Substitutions in an antibody Fv designed against Rof

The target was the transcriptional antiterminator Rof from Oceanospirillales, possibly a single domain of it.

Target sequence: MPDADPFILDCDLHDYLEIACLFHYRVRLILTDQAPVEGVARTTLTESGSREWLRLDIGSEHRDIELHRLKQLEVLTPNARFREVRFR

Starting Fv, numbered sequentially along each chain: VH: QVQLQQSGAELAKPGASVNLSCKASGYTSTDDFIHWVKQRPGQGLEWIGYILLGDGYTSYNQQFKDKATLTADKSSSTAYMQLSRLTYEDSSVYYCARWNLDLKNMVLRIDVWGTGTTVTVSS VL: DVLMTQIPLSLPVSLGDQASISCRSSQNSSSKFLNIKVEWYLQKPGQSPKLLIYKDSLRASGVPDRFSGSGSGTDFTLKISRVEAEDLGVYYCFQQHLNSLTFGSGTKLEIK

Folding the sequences together gives this model.
Amino acid sequence: MPDADPFILDCDLHDYLEIACLFHYRVRLILTDQAPVEGVARTTLTESGSREWLRLDIGSEHRDIELHRLKQLEVLTPNARFREVRFR
Amino acid sequence: QVQLQQSGAELAKPGASVNLSCKASGYTSTDDFIHWVKQRPGQGLEWIGYILLGDGYTSYNQQFKDKATLTADKSSSTAYMQLSRLTYEDSSVYYCARWNLDLKNMVLRIDVWGTGTTVTVSS
Amino acid sequence: DVLMTQIPLSLPVSLGDQASISCRSSQNSSSKFLNIKVEWYLQKPGQSPKLLIYKDSLRASGVPDRFSGSGSGTDFTLKISRVEAEDLGVYYCFQQHLNSLTFGSGTKLEIK
């Protein structure tokens, strides 16, 4: 099943992902079609063909979430610089 | 007013190690980045590395990976730099500087510099 | 690795002159990444550096409007429209690029 829609993330919204990764925020991701995921934001990844991913650390493992699936990011880290971002 | 207070001057012999400190005061945030910068007499600024106070994450300039070790004590808002295996070329002023997020403009910038710590390596 | 080439290394002026300092990055600032902006600093003798310009062209608080920054891509310029005695010192450009942070070599602004 293809993700046929072109992935386009607003540049301002992309900056919030970079901030979360840079400060190692613990986040809760609300996704379009699966249960929420919690973890520490680690980095963004870009594959050829313009697909982008957010890497979360979950304990000793990681999970990569395609940015196209993001609806919302909530910051769980106390006293963070922002609390939430809505993508869709 | 936010300030970064740096430890006093160090005199050391070649081959020794020294420990420098940088204490943040005037605010209560514990998630700032602290940069360390070297300046030899009459010369320019060289970036050494940074530490994220929140979790102790470090990033180093490759040229300083075997020279500098950055640590932090989150409870006292203090960053530390150890310089090891000192040589005469390590004689410099060492600055710490706060890298802070200006969320209104979505930019990280260095907004506060410490006063510098002079390290002198001599026999 | 990113290199910041700063020109000139020394800039002798008379008070009231215009001054222009150039900085070239070896790597193009091609995205809206948070960390890929140029800053300008002034360091007076015996003092810590002070921020003048951030995000390529924004003046820091308290910086006079005779200072202006411009540029894009790999080429950046700091201009001082009328040099005053308090402007003398060494100017540094600084670029943040993902996992690499780099100062330029410095430009000494001094009286002829």

All structures and binding outcomes described here were predicted computationally, and none was measured in an experiment.

(1) VH Leu101→Phe + VH Leu108→Val + VL Phe33→His was predicted to be deleterious relative to the starting design. VH Phe101 kept the leucine's packing against target Ile19, Phe23 and Arg81 and added a backbone hydrogen bond to Arg81. However, the shorter VH Val108 reached target Leu22 but no longer Phe23, and VL His33 only grazed the surface where phenylalanine had packed against target Glu18. These losses may have outweighed the new bond.

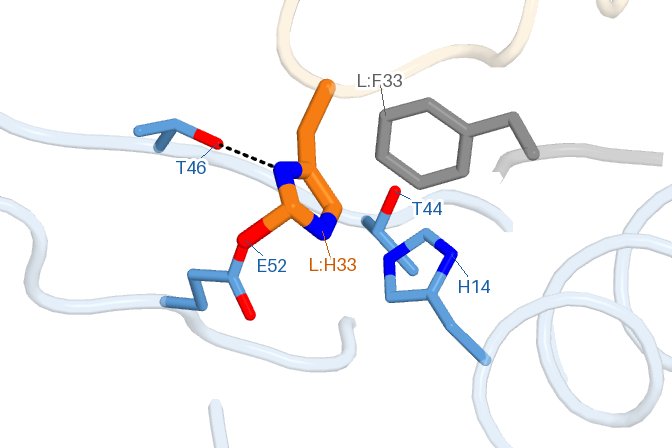
VL Phe33→His near target His14, Thr44, Thr46 and Glu52, with the old binder overlaid on the new pose; close-ups show old side chains in gray, new ones in orange and target residues in blue. Dashes in these pictures mark polar contacts in a single prediction; the text counts only contacts that most of the models share.

(2) With VH Phe33→Glu + VL Phe33→Tyr, computed binding fell sharply. The model could not place the candidate reliably, so its contacts are unknown. VH Phe33 had covered target Leu22 and Phe23, a hydrophobic patch probably ill suited to a carboxylate, although the added hydroxyl at VL 33 could also have contributed.

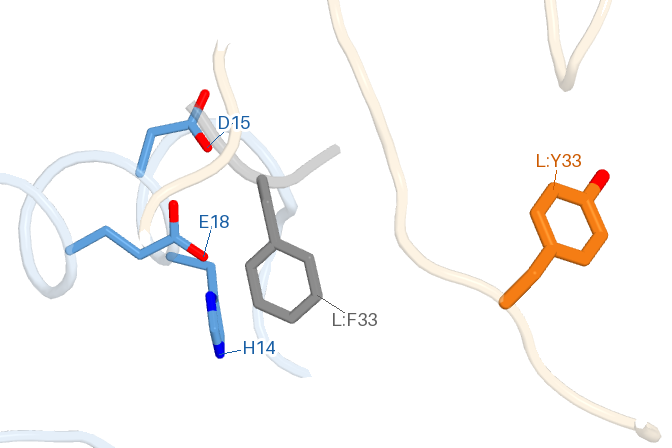
VL Phe33→Tyr, overlaid on the earlier pose, near target His14, Asp15 and Glu18.

(3) VH Leu52→Met + VL Lys32→Asn was expected to hurt binding. The flexible methionine retained target Phe23 but lost His24, and VL Asn32 gave up the lysine's packing against target Cys11. Hydrogen bonds from VH Asp55 to target His24 and from VH Asn100 to target Arg81 also disappeared, apparently uncompensated by new packing at VH Trp99 and Leu103.

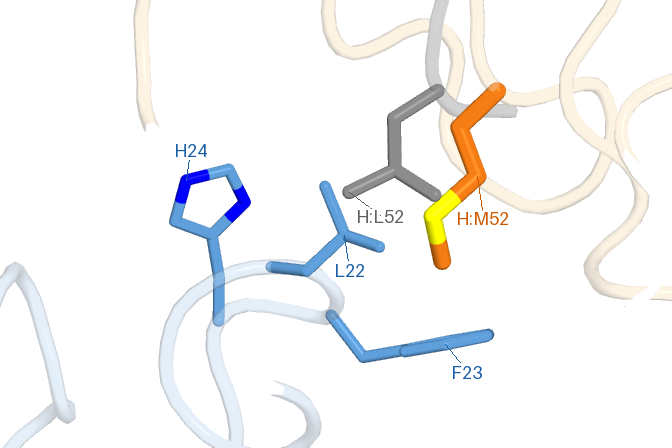
VH Leu52→Met beside target Leu22, Phe23 and His24.

(4) VH Asp31→Leu + VH Phe33→Arg gave a large predicted loss. No dependable pose emerged. These CDR-H1 substitutions removed the aspartate that formed a salt bridge with target Arg81 and put a charge where an aromatic ring had met target Leu22 and Phe23; either could explain the result.

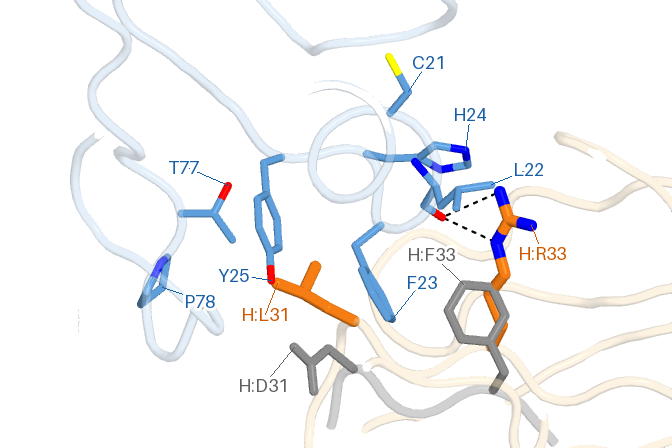
VH Asp31→Leu + VH Phe33→Arg near target Leu22, Phe23 and His24.

(5) VH Leu101→Lys + VL Lys32→Leu was inferior by the score. In a shifted pose, VL Leu32 packed against target Leu45, Glu47 and Trp53, and its loop gained backbone hydrogen bonds. VH Lys101, however, kept only target Ile19, losing Phe23 and Arg81, and the salt bridge from VH Asp32 to Arg81 broke. Repulsion between the lysine and that arginine is a plausible cause.

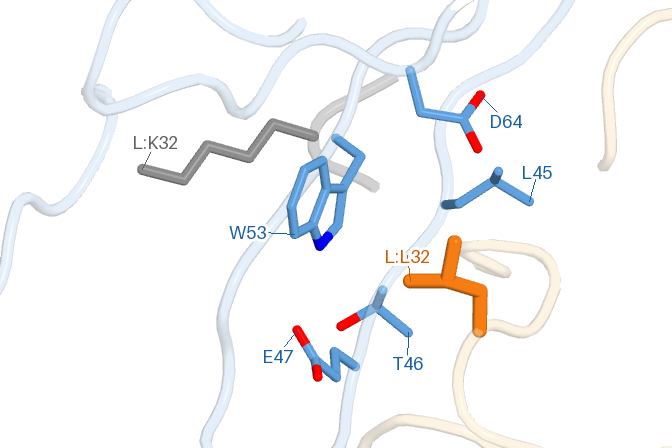
VL Lys32→Leu near target Leu45, Glu47 and Trp53, with the old binder overlaid on the new pose.

(6) VH Leu101→Tyr + VL Ser31→Lys raised computed binding and replaced the starting design as the best design so far. VH Tyr101 packed against target Ile19 and Arg81, though no longer Phe23; an aromatic face can sit well against arginine. VL 31 made no lasting contact before or after. The pose shifted, bringing VH Asp31, VH Trp99 and VL Asn35 against target Arg81, Leu22 and His14, respectively, while VH Asp32 and Asn100 released Arg81. The gain cannot be assigned to either substitution alone.

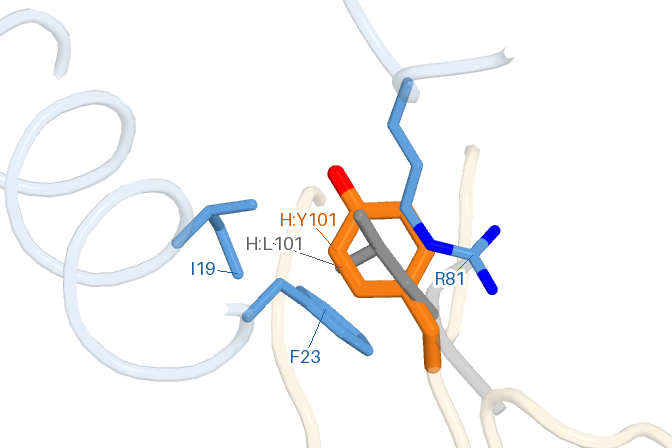
VH Leu101→Tyr beside target Ile19, Phe23 and Arg81.

(7) VH Asp31→Ile + VH Phe33→Met was predicted to be strongly deleterious. The candidate had no reliable pose. Both replacements were hydrophobic, so hydrophobicity alone seemed insufficient here: the salt bridge to target Arg81, the ring against target Leu22 and Phe23, or both probably mattered.

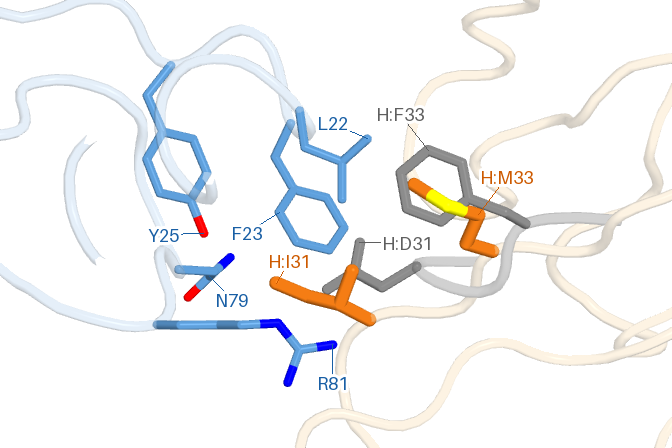
VH Asp31→Ile + VH Phe33→Met near target Leu22, Phe23 and Arg81.

(8) Computed binding dropped steeply with VL Phe33→Lys + VL Leu98→Tyr. The model did not settle on a complex. VL Phe33 had by now no persistent contact, whereas VL Leu98 in CDR-L3 nestled against target Cys21, Leu22, Thr43 and Thr44. A bulkier, partly polar tyrosine may not have fitted there.

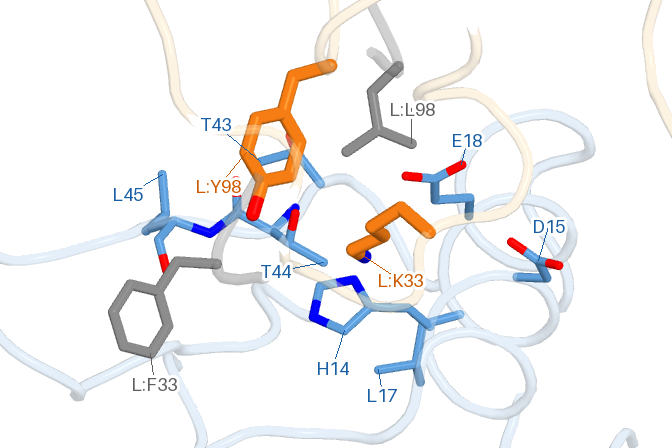
VL Leu98→Tyr + VL Phe33→Lys, overlaid on the earlier pose, near target His14, Glu18, Thr43 and Thr44.

(9) VH Leu52→Asn + VL Asn35→Gln was far inferior by the score. The polar VH Asn52 lost the leucine's packing against target Phe23 and merely brushed Leu22. VL Asn35 had touched target His14 and hydrogen-bonded to Asp15 and Glu18, but the longer glutamine lay against Cys11 instead. A new backbone hydrogen bond from VL Leu34 to target Glu52 evidently did not compensate.

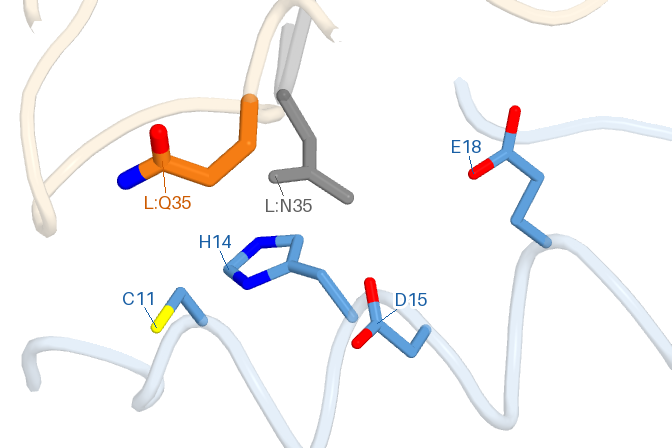
VL Asn35→Gln near target Cys11, His14, Asp15 and Glu18.

(10) VH Met106→Arg + VL Lys32→Gln was expected to hurt considerably. Its pose was too uncertain to interpret. VL Lys32 had lacked a stable contact, while VH Met106 had packed against target Asp15 and Tyr16. Despite the nearby acid, that helical surface may prefer an uncharged side chain.

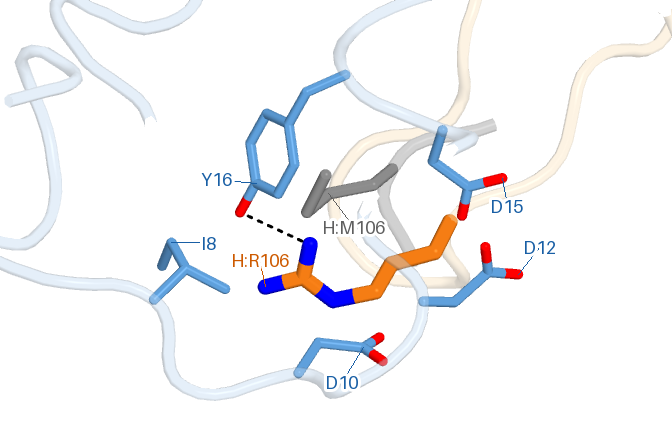
VH Met106→Arg near target Asp12, Asp15 and Tyr16.

(11) VH Leu103→Pro + VL Leu34→Phe brought a predicted gain and was carried forward. VL Leu34 had only skimmed target Glu18, Thr46 and Glu52, whereas the larger ring packed against Thr46, Ser50 and Glu52 on the target's strands. This fuller coverage is the visible explanation, although VH Pro103, which like the leucine made no regular contact, might have stiffened CDR-H3.

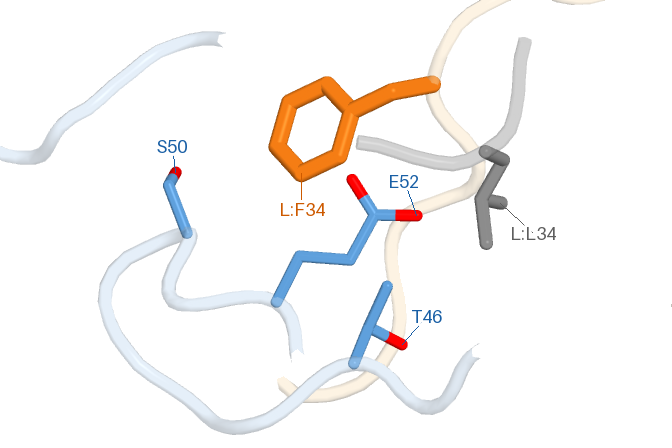
VL Leu34→Phe beside target Thr46, Ser50 and Glu52.

(12) VH Tyr101→Phe + VH Lys104→Arg + VH Asn105→His was predicted to be beneficial and became the best design so far. VH Phe101 kept target Ile19 and Arg81, suggesting that this packing did not need the hydroxyl. VH 104 still made no consistent contact, VH His105 just reached target Asp15, and VL Asn35 lost its hydrogen bond to Asp15. The contacts did not account for the gain.

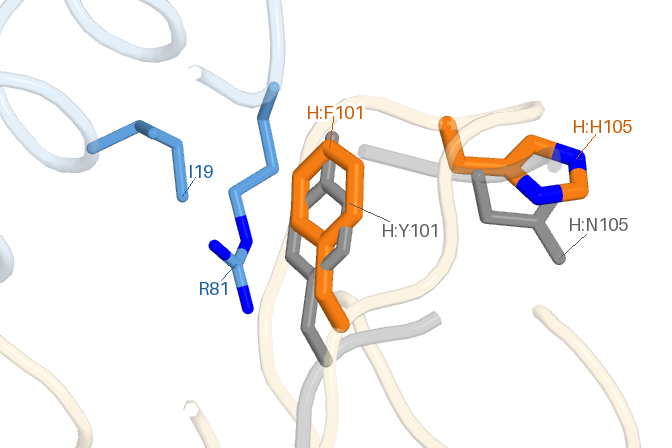
VH Tyr101→Phe + VH Asn105→His, with target Ile19 and Arg81.

(13) Computed binding went down with VH Phe101→Leu + VL Lys32→Glu. The leucine still met target Ile19 and Arg81, while VL Glu32 lost the lysine's faint contact with target Thr46. CDR-L1 rearranged: VL Phe33 gained packing, but VL Phe34 left target Ser50 and Glu52, and VL Asn35 left His14. The smaller VH side chain or the charge reversal near acidic target residues could have been responsible.

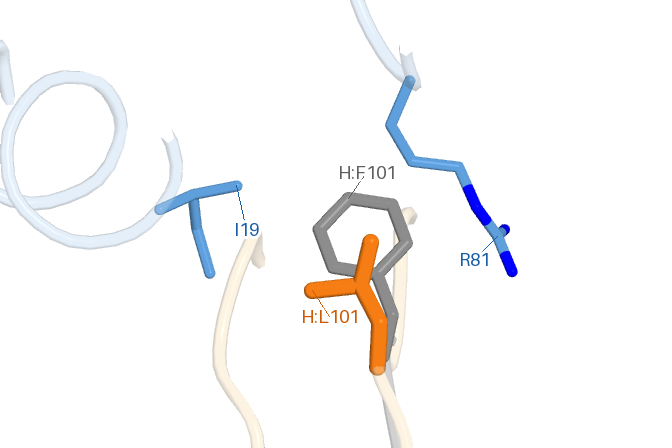
VH Phe101→Leu beside target Ile19 and Arg81.

(14) VH Phe101→Leu + VL Lys31→Ser + VL Asn35→Lys produced a predicted loss. VH Leu101 again retained the ring's partners. VL Ser31 and the neighbouring backbone gained hydrogen bonds to target Glu52, and VL Lys35 exchanged the asparagine's hydrogen bond to target His14 for a salt bridge with Asp12. Meanwhile, VL Phe34 came away from target Thr46 and Ser50, so the extra polar contacts may have been a poor trade for aromatic packing.

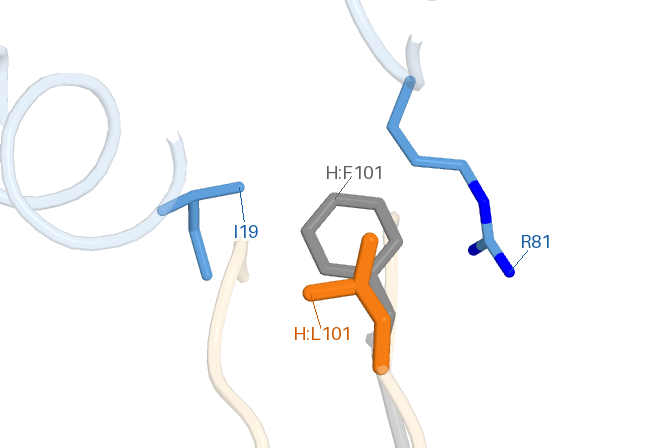
VH Phe101→Leu, with target Ile19 and Arg81.

(15) VH Tyr50→Asp + VH Leu52→Val + VH Tyr57→His was expected to weaken binding greatly. VH His57 preserved packing against target His24, but VH Asp50 lost a marginal contact with target Leu22, and VH Val52 no longer reached Phe23. The pose moved, breaking hydrogen bonds from VH Asp55 to target His24 and from VL Asn99 to target Thr43. Smaller CDR-H2 side chains probably left the hydrophobic patch poorly covered.

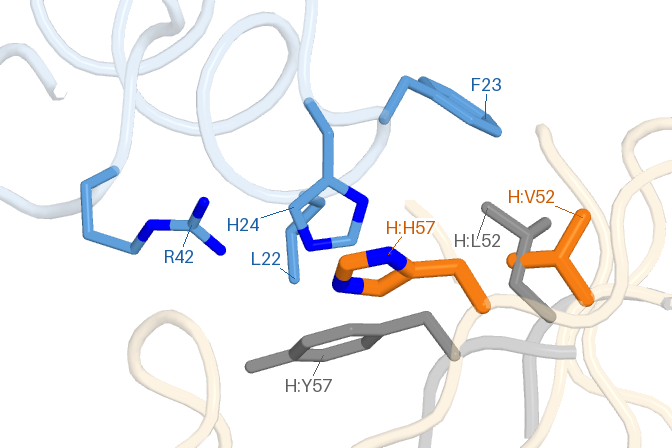
VH Tyr57→His + VH Leu52→Val near target Leu22, Phe23, His24 and Arg42.

(16) A large predicted loss followed VH Phe101→Gly + VH Leu108→Tyr + VL Leu98→Asp. No trustworthy complex was obtained. Glycine removed the ring against target Ile19 and Arg81, tyrosine added bulk where leucine had met target Phe23, and aspartate put a negative charge where leucine had touched target Glu18 and Leu22. Any of these could have been disruptive.

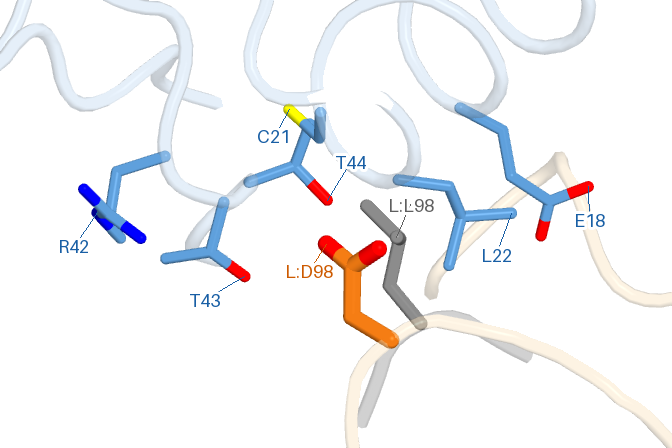
VL Leu98→Asp, overlaid on the earlier pose, near target Glu18, Cys21, Leu22, Thr43 and Thr44.

(17) VH Leu52→Asn + VH Phe101→Ile + VL Lys37→Leu lowered computed binding markedly. In a displaced pose, VH Asn52 again lost target Phe23, and VH Ile101 kept target Arg81 but exchanged Ile19 for Phe23. VL Leu37 could not replace the lysine's salt bridge with target Glu18. The loss probably reflected weakened contacts on both chains.

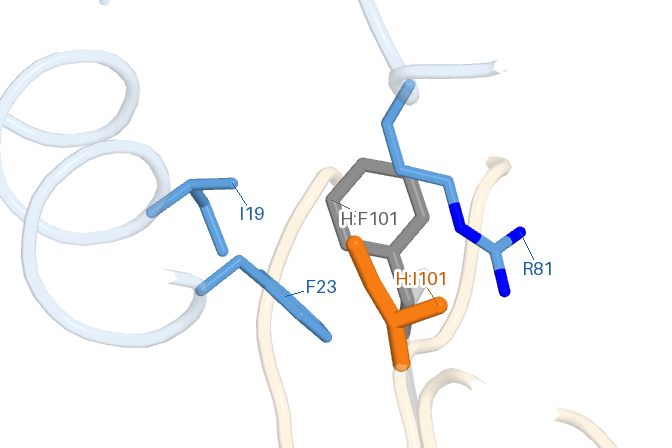
VH Phe101→Ile beside target Ile19, Phe23 and Arg81.

Candidate 12 was the best design overall, with a confidently modelled interface and computed binding far above that of the start. It carried VH Leu101→Phe + VH Leu103→Pro + VH Lys104→Arg + VH Asn105→His + VL Ser31→Lys + VL Leu34→Phe.

Final sequence: VH: QVQLQQSGAELAKPGASVNLSCKASGYTSTDDFIHWVKQRPGQGLEWIGYILLGDGYTSYNQQFKDKATLTADKSSSTAYMQLSRLTYEDSSVYYCARWNFDPRHMVLRIDVWGTGTTVTVSS VL: DVLMTQIPLSLPVSLGDQASISCRSSQNSSKKFFNIKVEWYLQKPGQSPKLLIYKDSLRASGVPDRFSGSGSGTDFTLKISRVEAEDLGVYYCFQQHLNSLTFGSGTKLEIK

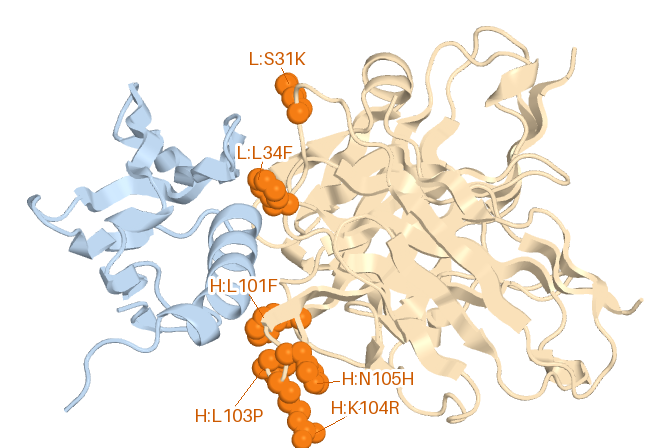
The final complex, with the target in pale blue, the binder in pale orange and side chains differing from the start as orange spheres.

The predictions favored hydrophobic coverage of the target helix bearing Ile19, Leu22 and Phe23, supplied by VH Phe33, Leu52, Trp99, Met106 and Leu108 and by VL Leu98. They also favored an aromatic ring at VH 101, against target Ile19 and Arg81, and another at VL 34, against target Thr46, Ser50 and Glu52. Around this core, the preferred design matched charges, pairing VH Asp31 with target Arg81, VL Lys37 with Glu18 and VL Lys55 with Asp15. Short polar side chains supplied hydrogen bonds: VH Asp55 to target His24, which also rested against VH Tyr57, VL Asn35 to His14, and VL Asn99 to Thr43.

Because substitutions were always combined, these individual preferences remain inferences. The predictions disfavored candidates that put charge at VH 33, VH 101, VH 106 or VL 98, replaced VH Leu52, swapped either core leucine at VH 108 or VL 98 for tyrosine, lengthened VL Asn35, or removed the charge of VH Asp31 or VL Lys37.